Substitutions in a nanobody against ThiS

The target is the thiamine biosynthesis protein ThiS from Pseudomonadota: MANVVCAQRLGDVGPLEPATYRGETVRDVLDAAAVDYPRLKNYVLDDQGRVRKHVAIFVGGSMQPRETVLDTVLGDADDLYIMQALSGG

The starting nanobody, numbered sequentially along its chain, is: EVQLVESGGGVVQPGGSLRLSCAASGSTVSGNDTAWYRQAPGKQRELVALITGSGSEVSADSVKGRFTISRVNAKDTVYLQMNSLRPEDTALYYCYMDVVEDGENYDYWGQGTLVTVSS

Here is the predicted structure of the unmutated complex.
Amino acid sequence: MANVVCAQRLGDVGPLEPATYRGETVRDVLDAAAVDYPRLKNYVLDDQGRVRKHVAIFVGGSMQPRETVLDTVLGDADDLYIMQALSGG
Amino acid sequence: EVQLVESGGGVVQPGGSLRLSCAASGSTVSGNDTAWYRQAPGKQRELVALITGSGSEVSADSVKGRFTISRVNAKDTVYLQMNSLRPEDTALYYCYMDVVEDGENYDYWGQGTLVTVSS
Repeated sequence: MANVVCAQRLGDVGPLEPATYRGETVRDVLDAAAVDYPRLKNYVLDDQGRVRKHVAIFVGGSMQPRETVLDTVLGDADDLYIMQALSGG
Repeated sequence: EVQLVESGGGVVQPGGSLRLSCAASGSTVSGNDTAWYRQAPGKQRELVALITGSGSEVSADSVKGRFTISRVNAKDTVYLQMNSLRPEDTALYYCYMDVVEDGENYDYWGQGTLVTVSS
């Protein structure tokens, strides 16, 4: 079981309060959450199923590399946090 | 008018500690996502740590276990406790807040506080 929460700016894409979903990996949990939040996968993933460069994903409070995060195995009570990556500045 | 004012920066030895403060005025920190970003010379601004409006905390992998973000709603202040500082932590540290008003998100940035880690 993992909690999914999105940044406040993504309020029409995913959950703003922690919502619990089943899954062994980040990919599995995103698939489960996408049933409730149909815009979530299109926001996070490109047409090739890769995490878009403007998306940051945190597992257990720590930012994960975009290239490998979907296959990250989630432990019990891990939190998945999704936000828009801010670059430049 | 929303304003963010950082304080607490300075010069410390490697292994030292600093605590940064970000005082908000014109809005509350309760219920709003608030973060610390940093920018080292010649580098892009990067996220250091974020506390969500609901109180969840996330951080960059490079500072996990060393830096802690916290919020005191009654003071409208967000803190960054920085321990075990390294020379690569040297940067201008900015407070950021995403404020929702009338269904719109507004970005607010402070002017920054300088942290220098040098032997």

Every structure and effect on binding described here is a computational prediction rather than a measurement.

The first design makes the substitution D107T in CDR3, and modeling suggests that the binder loses affinity. Asp107 forms a salt bridge with the target's Arg9, which a neutral threonine cannot replace. The variant cannot be placed reliably on the target, so the lost charge is an inferred cause.

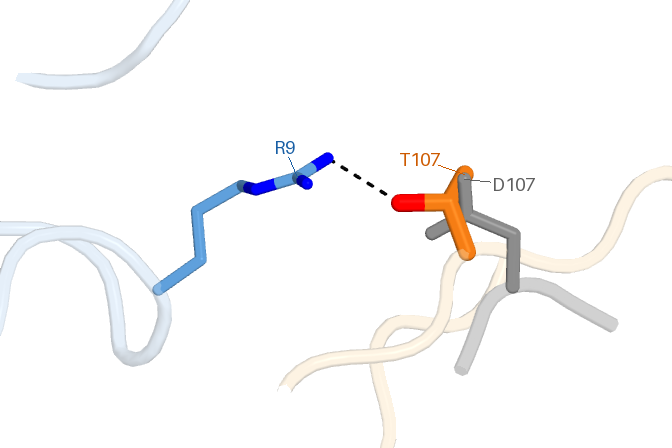
D107T beside the target's Arg9, with the old side chain gray, the new one orange and target residues blue. Each close-up shows one of several predicted models, with close polar atoms joined by dashes; a bond that most other predictions lack is treated as absent in the text.

The predicted effect of L50M, in CDR2, is neutral. Leu50 rests against the target's Tyr81 and Met83. Methionine keeps only Met83, which the binder's Leu47 now also reaches. One flexible hydrophobic side chain seems to serve about as well as the other, and the starting sequence remains the parent.

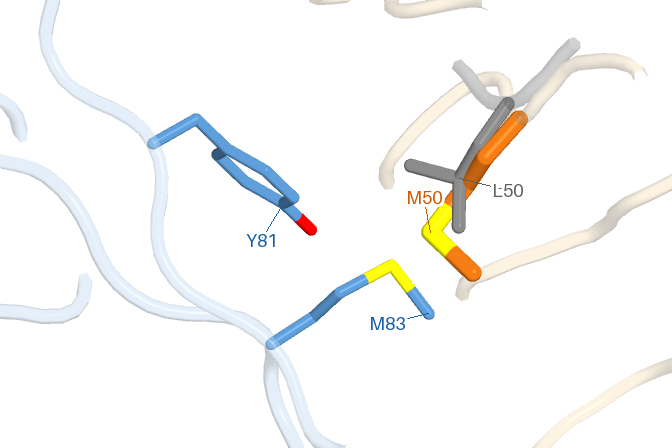
L50M with the target's Tyr81 and Met83.

Once N32T, V58E and D98H are in the sequence, affinity is expected to be much lower. In the parent, Asn32 of CDR1 only grazes the target's Gln8, Val58 of CDR2 lies against its Phe58, Gly61 and Tyr81, and Asp98 of CDR3 bonds to Gln8 and pairs with Arg9. No dependable complex emerges. Putting a charge on an aromatic patch and removing a salt bridge are both plausible costs, but they cannot be separated here.

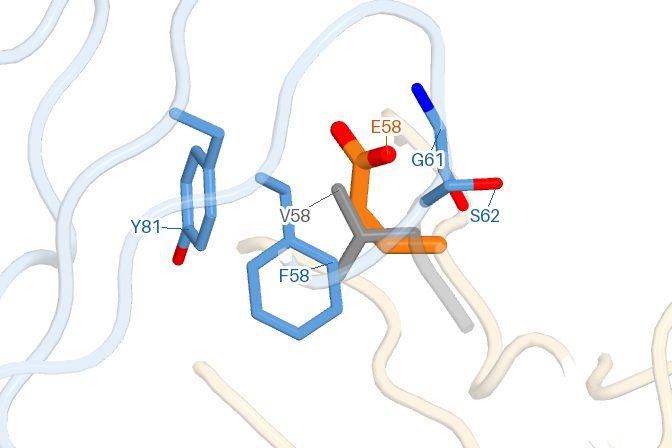
V58E among the target's Phe58, Gly61, Ser62 and Tyr81.

With D33L in CDR1, the binder is predicted to lose affinity. Asp33 sits against the target's Gln8 and hydrogen-bonds to its backbone. Leucine has no polar group to accept that bond, a likely explanation, although the variant's position on the target is uncertain.

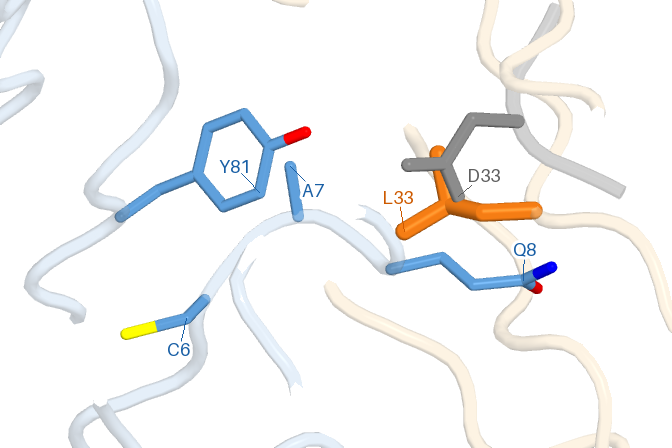
D33L near the target's Cys6, Ala7, Gln8 and Tyr81.

The computed effect of V100L, in CDR3, is neutral. Leucine leans on the target's Gln8 just as valine does. The binder's Leu47 adds contact with Met83, and its Asp98 bonds to the Arg9 backbone, but neither brings a clear gain. Valine stays.

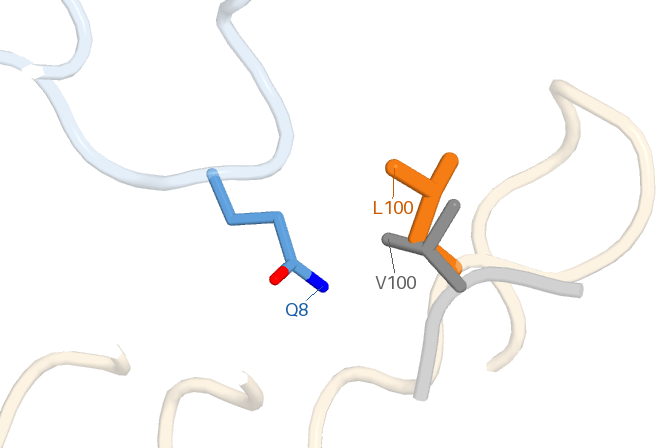
V100L against the target's Gln8.

Once S56V is in CDR2, predicted affinity is higher. Ser56 has no lasting contact with the target, whereas valine reaches Val5 on a target strand, suggesting an unused hydrophobic surface. Elsewhere the binder's Asp98 gains a bond to the Arg9 backbone, and its Tyr96 slips off Leu86. This design becomes the parent sequence.

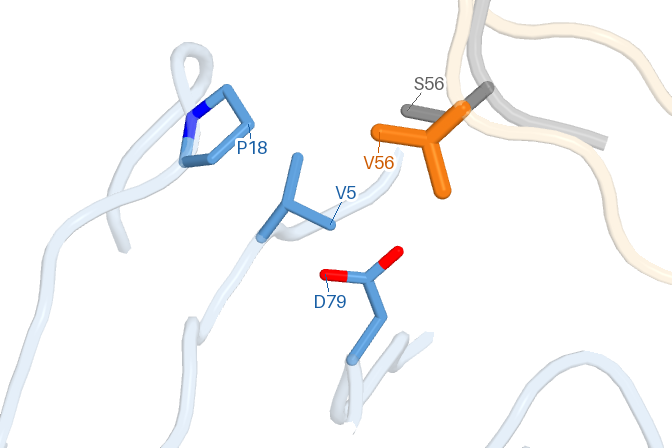
S56V with the target's Val5, Pro18 and Asp79.

Modeling suggests that, upon V58L, the binder loses much of its affinity. Val58 fits against the target's Phe58, Gly61 and Tyr81, and the leucine variant finds no convincing placement. Both residues are hydrophobic, so the trouble may be shape: the longer side chain may not fit with this parent's neighboring residues.

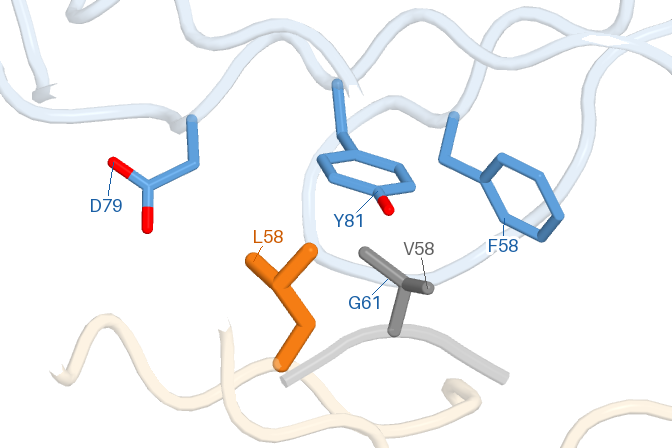
V58L among the target's Phe58, Gly61, Asp79 and Tyr81.

The modeled effect of Y106N, in CDR3, is neutral. Tyrosine and asparagine both merely brush the target's Arg9, so the ring appears to add little to the interface. The parent sequence is kept.

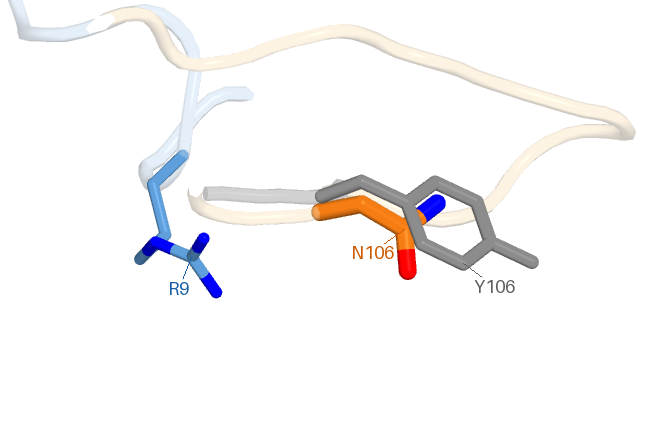
Y106N near the target's Arg9.

With L50Y, V58L and N105H together, affinity is expected to be much lower. The first two enlarge side chains facing the target's Phe58, Tyr81 and Met83, while the third replaces a CDR3 asparagine resting on Arg9. The model settles on no reliable arrangement. The result resembles V58L alone, so it says little about the other two substitutions.

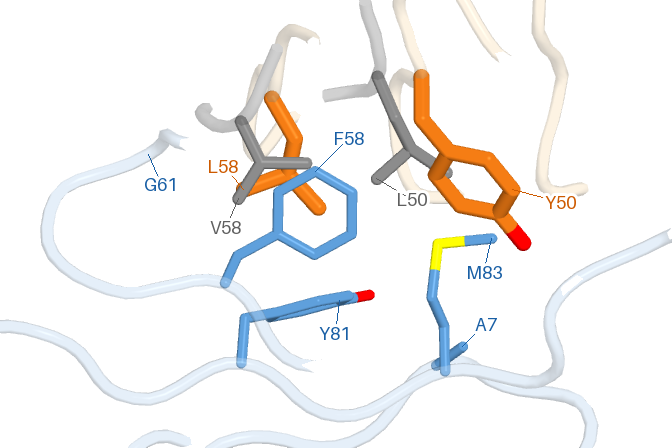
V58L and L50Y with the target's Ala7, Phe58, Gly61, Tyr81 and Met83.

Upon L50Y, T52F and V58L, all in CDR2, the binder is predicted to gain affinity. Thr52 touches only the target's Tyr81, but phenylalanine also spreads across Val5, Cys6 and Ala7. Tyr50 keeps Met83 while giving up Tyr81, and Leu58 keeps Phe58 and Tyr81 while leaving Gly61. Nearby, the binder's Val56 reaches Pro18, its Asp61 takes over from Ser59 in backbone bonding to the target's Gly61, and contacts with the target's Ser62 disappear.

Two of these substitutions also appear in the preceding design, which suggests that Phe52 helps the loop sit in a way that accommodates them. T52F is not tested alone, however, so the gain belongs to the combination. All three enter the parent sequence.

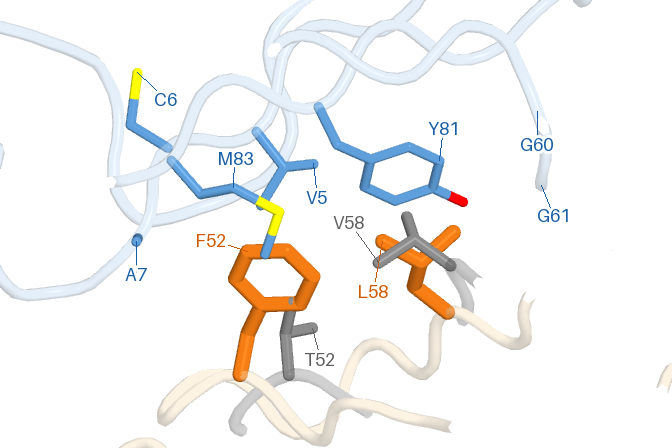
V58L and T52F with the target's Val5, Cys6, Ala7, Gly60, Gly61, Tyr81 and Met83.

The predicted effect of S54A, L58V and V100L is strongly detrimental. Position 54 in CDR2 still skims the target's Leu16, Glu17 and Pro18, Val58 still meets Phe58 and Tyr81, and Leu100 still meets Gln8. However, the binder's Val56 shifts from Pro18 to Tyr81, and its Asp61 lets go of the target's Gly61, while its Lys64 bonds to Ser62. Since V100L was neutral earlier, suspicion falls on CDR2. The best size at position 58 may depend on its neighbors, though S54A could also contribute.

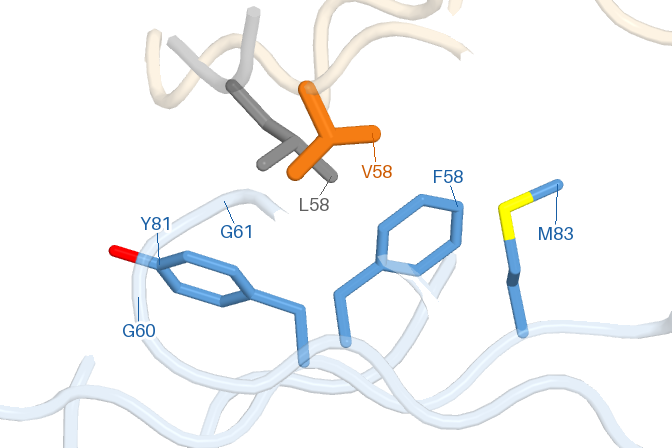
L58V among the target's Phe58, Gly60, Gly61, Tyr81 and Met83.

Once E57I is in CDR2, computed affinity is higher. Neither glutamate nor isoleucine makes more than glancing contact with the target's Tyr81, so direct contacts do not explain the gain. The effect may be indirect: the binder's Tyr50 now hydrogen-bonds to Gln84, and its Arg45 meets Leu86 as its Tyr96 leaves that residue. Ile57 joins the parent sequence.

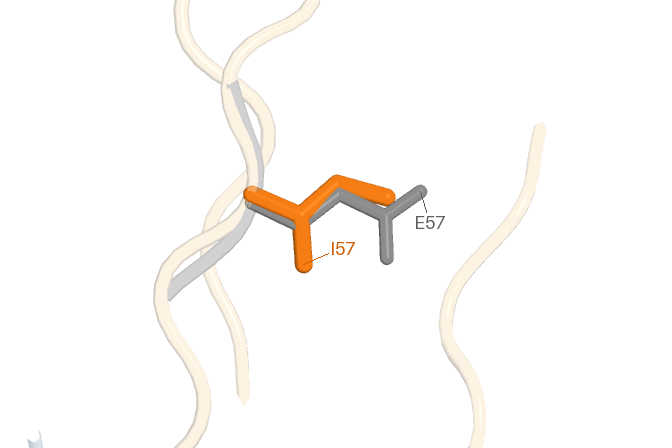
E57I, with no target residue close enough to be drawn.

Modeling suggests that, upon N105H, the binder retains its affinity. Asn105 lies against the target's Arg9, and histidine touches Gln8 as well. The wider contact brings no evident benefit, and asparagine stays.

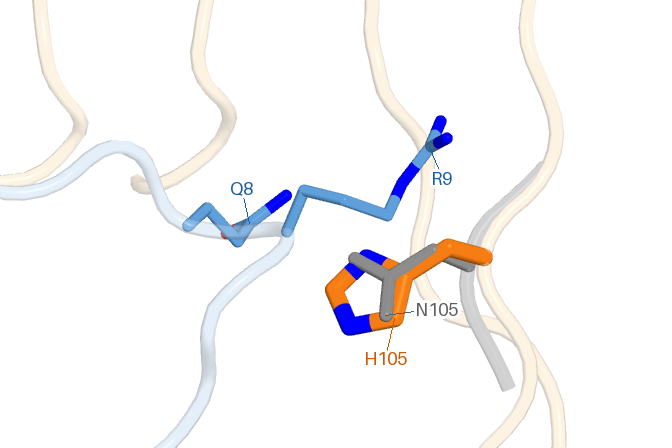
N105H with the target's Gln8 and Arg9.

The modeled effect of Y50F, L58Y and D107S is strongly detrimental. Phenylalanine lacks the hydroxyl that lets Tyr50 bond to the target's Gln84. Tyrosine adds bulk where Leu58 nestles among Phe58, Tyr81 and Met83, and serine cannot keep the salt bridge to Arg9. With no trustworthy complex, the blame cannot be divided, though the loss agrees with the earlier D107T result.

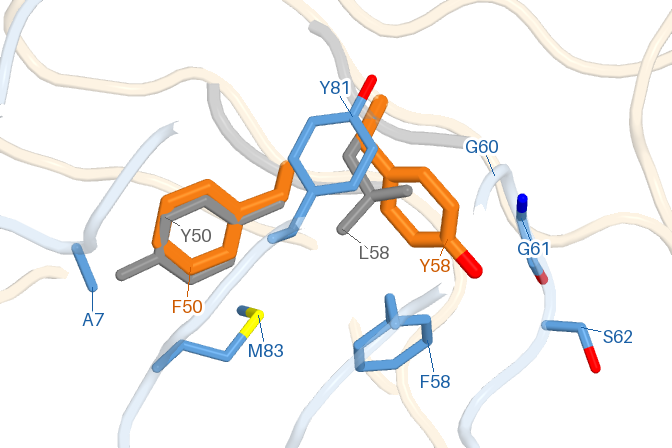
L58Y and Y50F, laid onto the parent's pose, with the target's Ala7, Phe58, Gly60, Gly61, Ser62, Tyr81 and Met83.

With S30K in CDR1, affinity is expected to be unchanged. Neither serine nor lysine holds a contact with the target, so the added charge apparently has no partner. The parent sequence is kept.

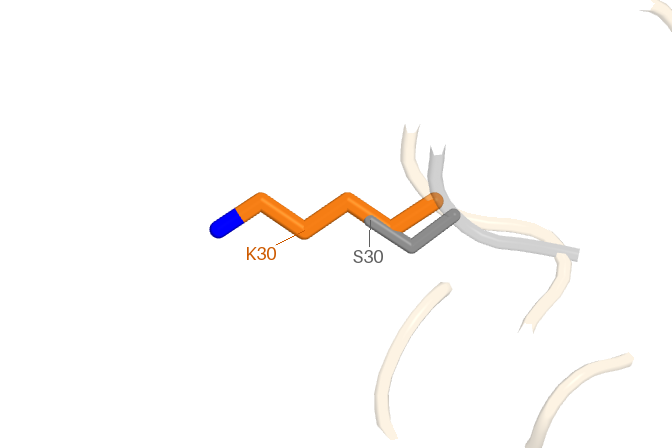
S30K, with no target residue close enough to be drawn.

Upon V100L, D102G and N105H, all in CDR3, the binder is predicted to retain its affinity. Leu100 has only faint contact with the target's Gln8, His105 touches Gln8 and Arg9, and position 102 stays out of the interface as either residue. This stretch seems tolerant, and none of the three is carried forward.

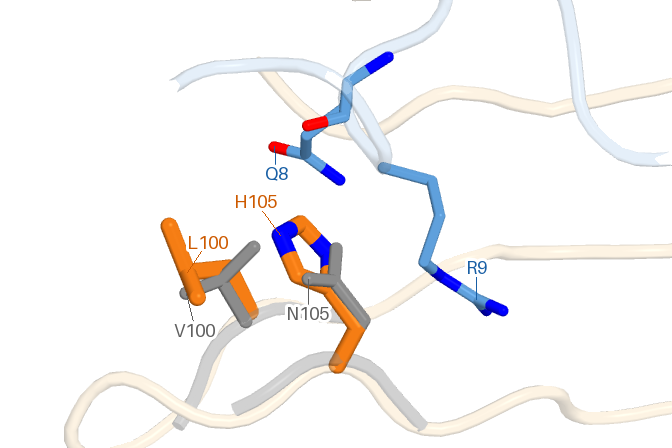
N105H and V100L with the target's Gln8 and Arg9.

The best design overall carries L50Y, T52F, S56V, E57I and V58L, all in CDR2. It has a confidently modeled interface and is predicted to bind far better than the starting nanobody.

Its sequence is: EVQLVESGGGVVQPGGSLRLSCAASGSTVSGNDTAWYRQAPGKQRELVAYIFGSGVILSADSVKGRFTISRVNAKDTVYLQMNSLRPEDTALYYCYMDVVEDGENYDYWGQGTLVTVSS

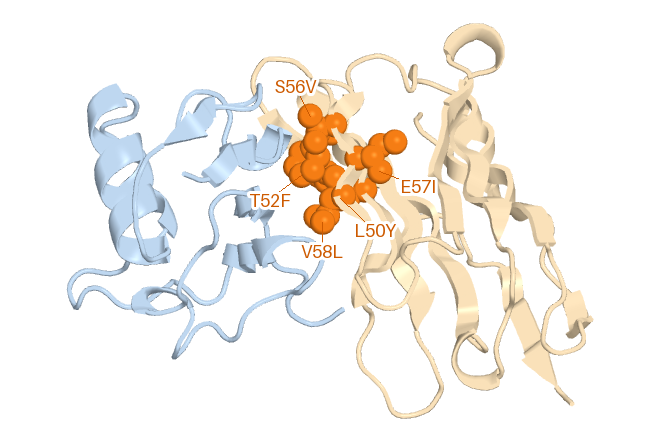
The whole final complex, with the target pale blue, the binder pale orange and the side chains that differ from the start as orange spheres.

For this target, the predictions favor aromatic and hydrophobic side chains in CDR2. The binder's Phe52 covers the target's Val5 through Ala7 and Tyr81, Leu58 meets Phe58, Tyr81 and Met83, Val56 rests on Pro18, and Tyr50 combines contact at Met83 with a hydrogen bond to Gln84. Isoleucine is preferred to glutamate at binder position 57, for unclear reasons. In the framework, Tyr37, Arg45 and Trp109 surround the target's Leu86, and Asp61 bonds to its Gly61.

Around the target's Gln8 and Arg9, the predictions favor keeping the binder's Asp33, Asp98 and Asp107, with the evidence for Asp98 coming only from a combined substitution. The changes tried at binder positions 30, 100, 102, 105 and 106 offer little on their own or in the neutral combination. The models argue against removing those aspartates and against changing position 58 without regard to its neighbors, since leucine is favored there only in the company of Tyr50 and Phe52.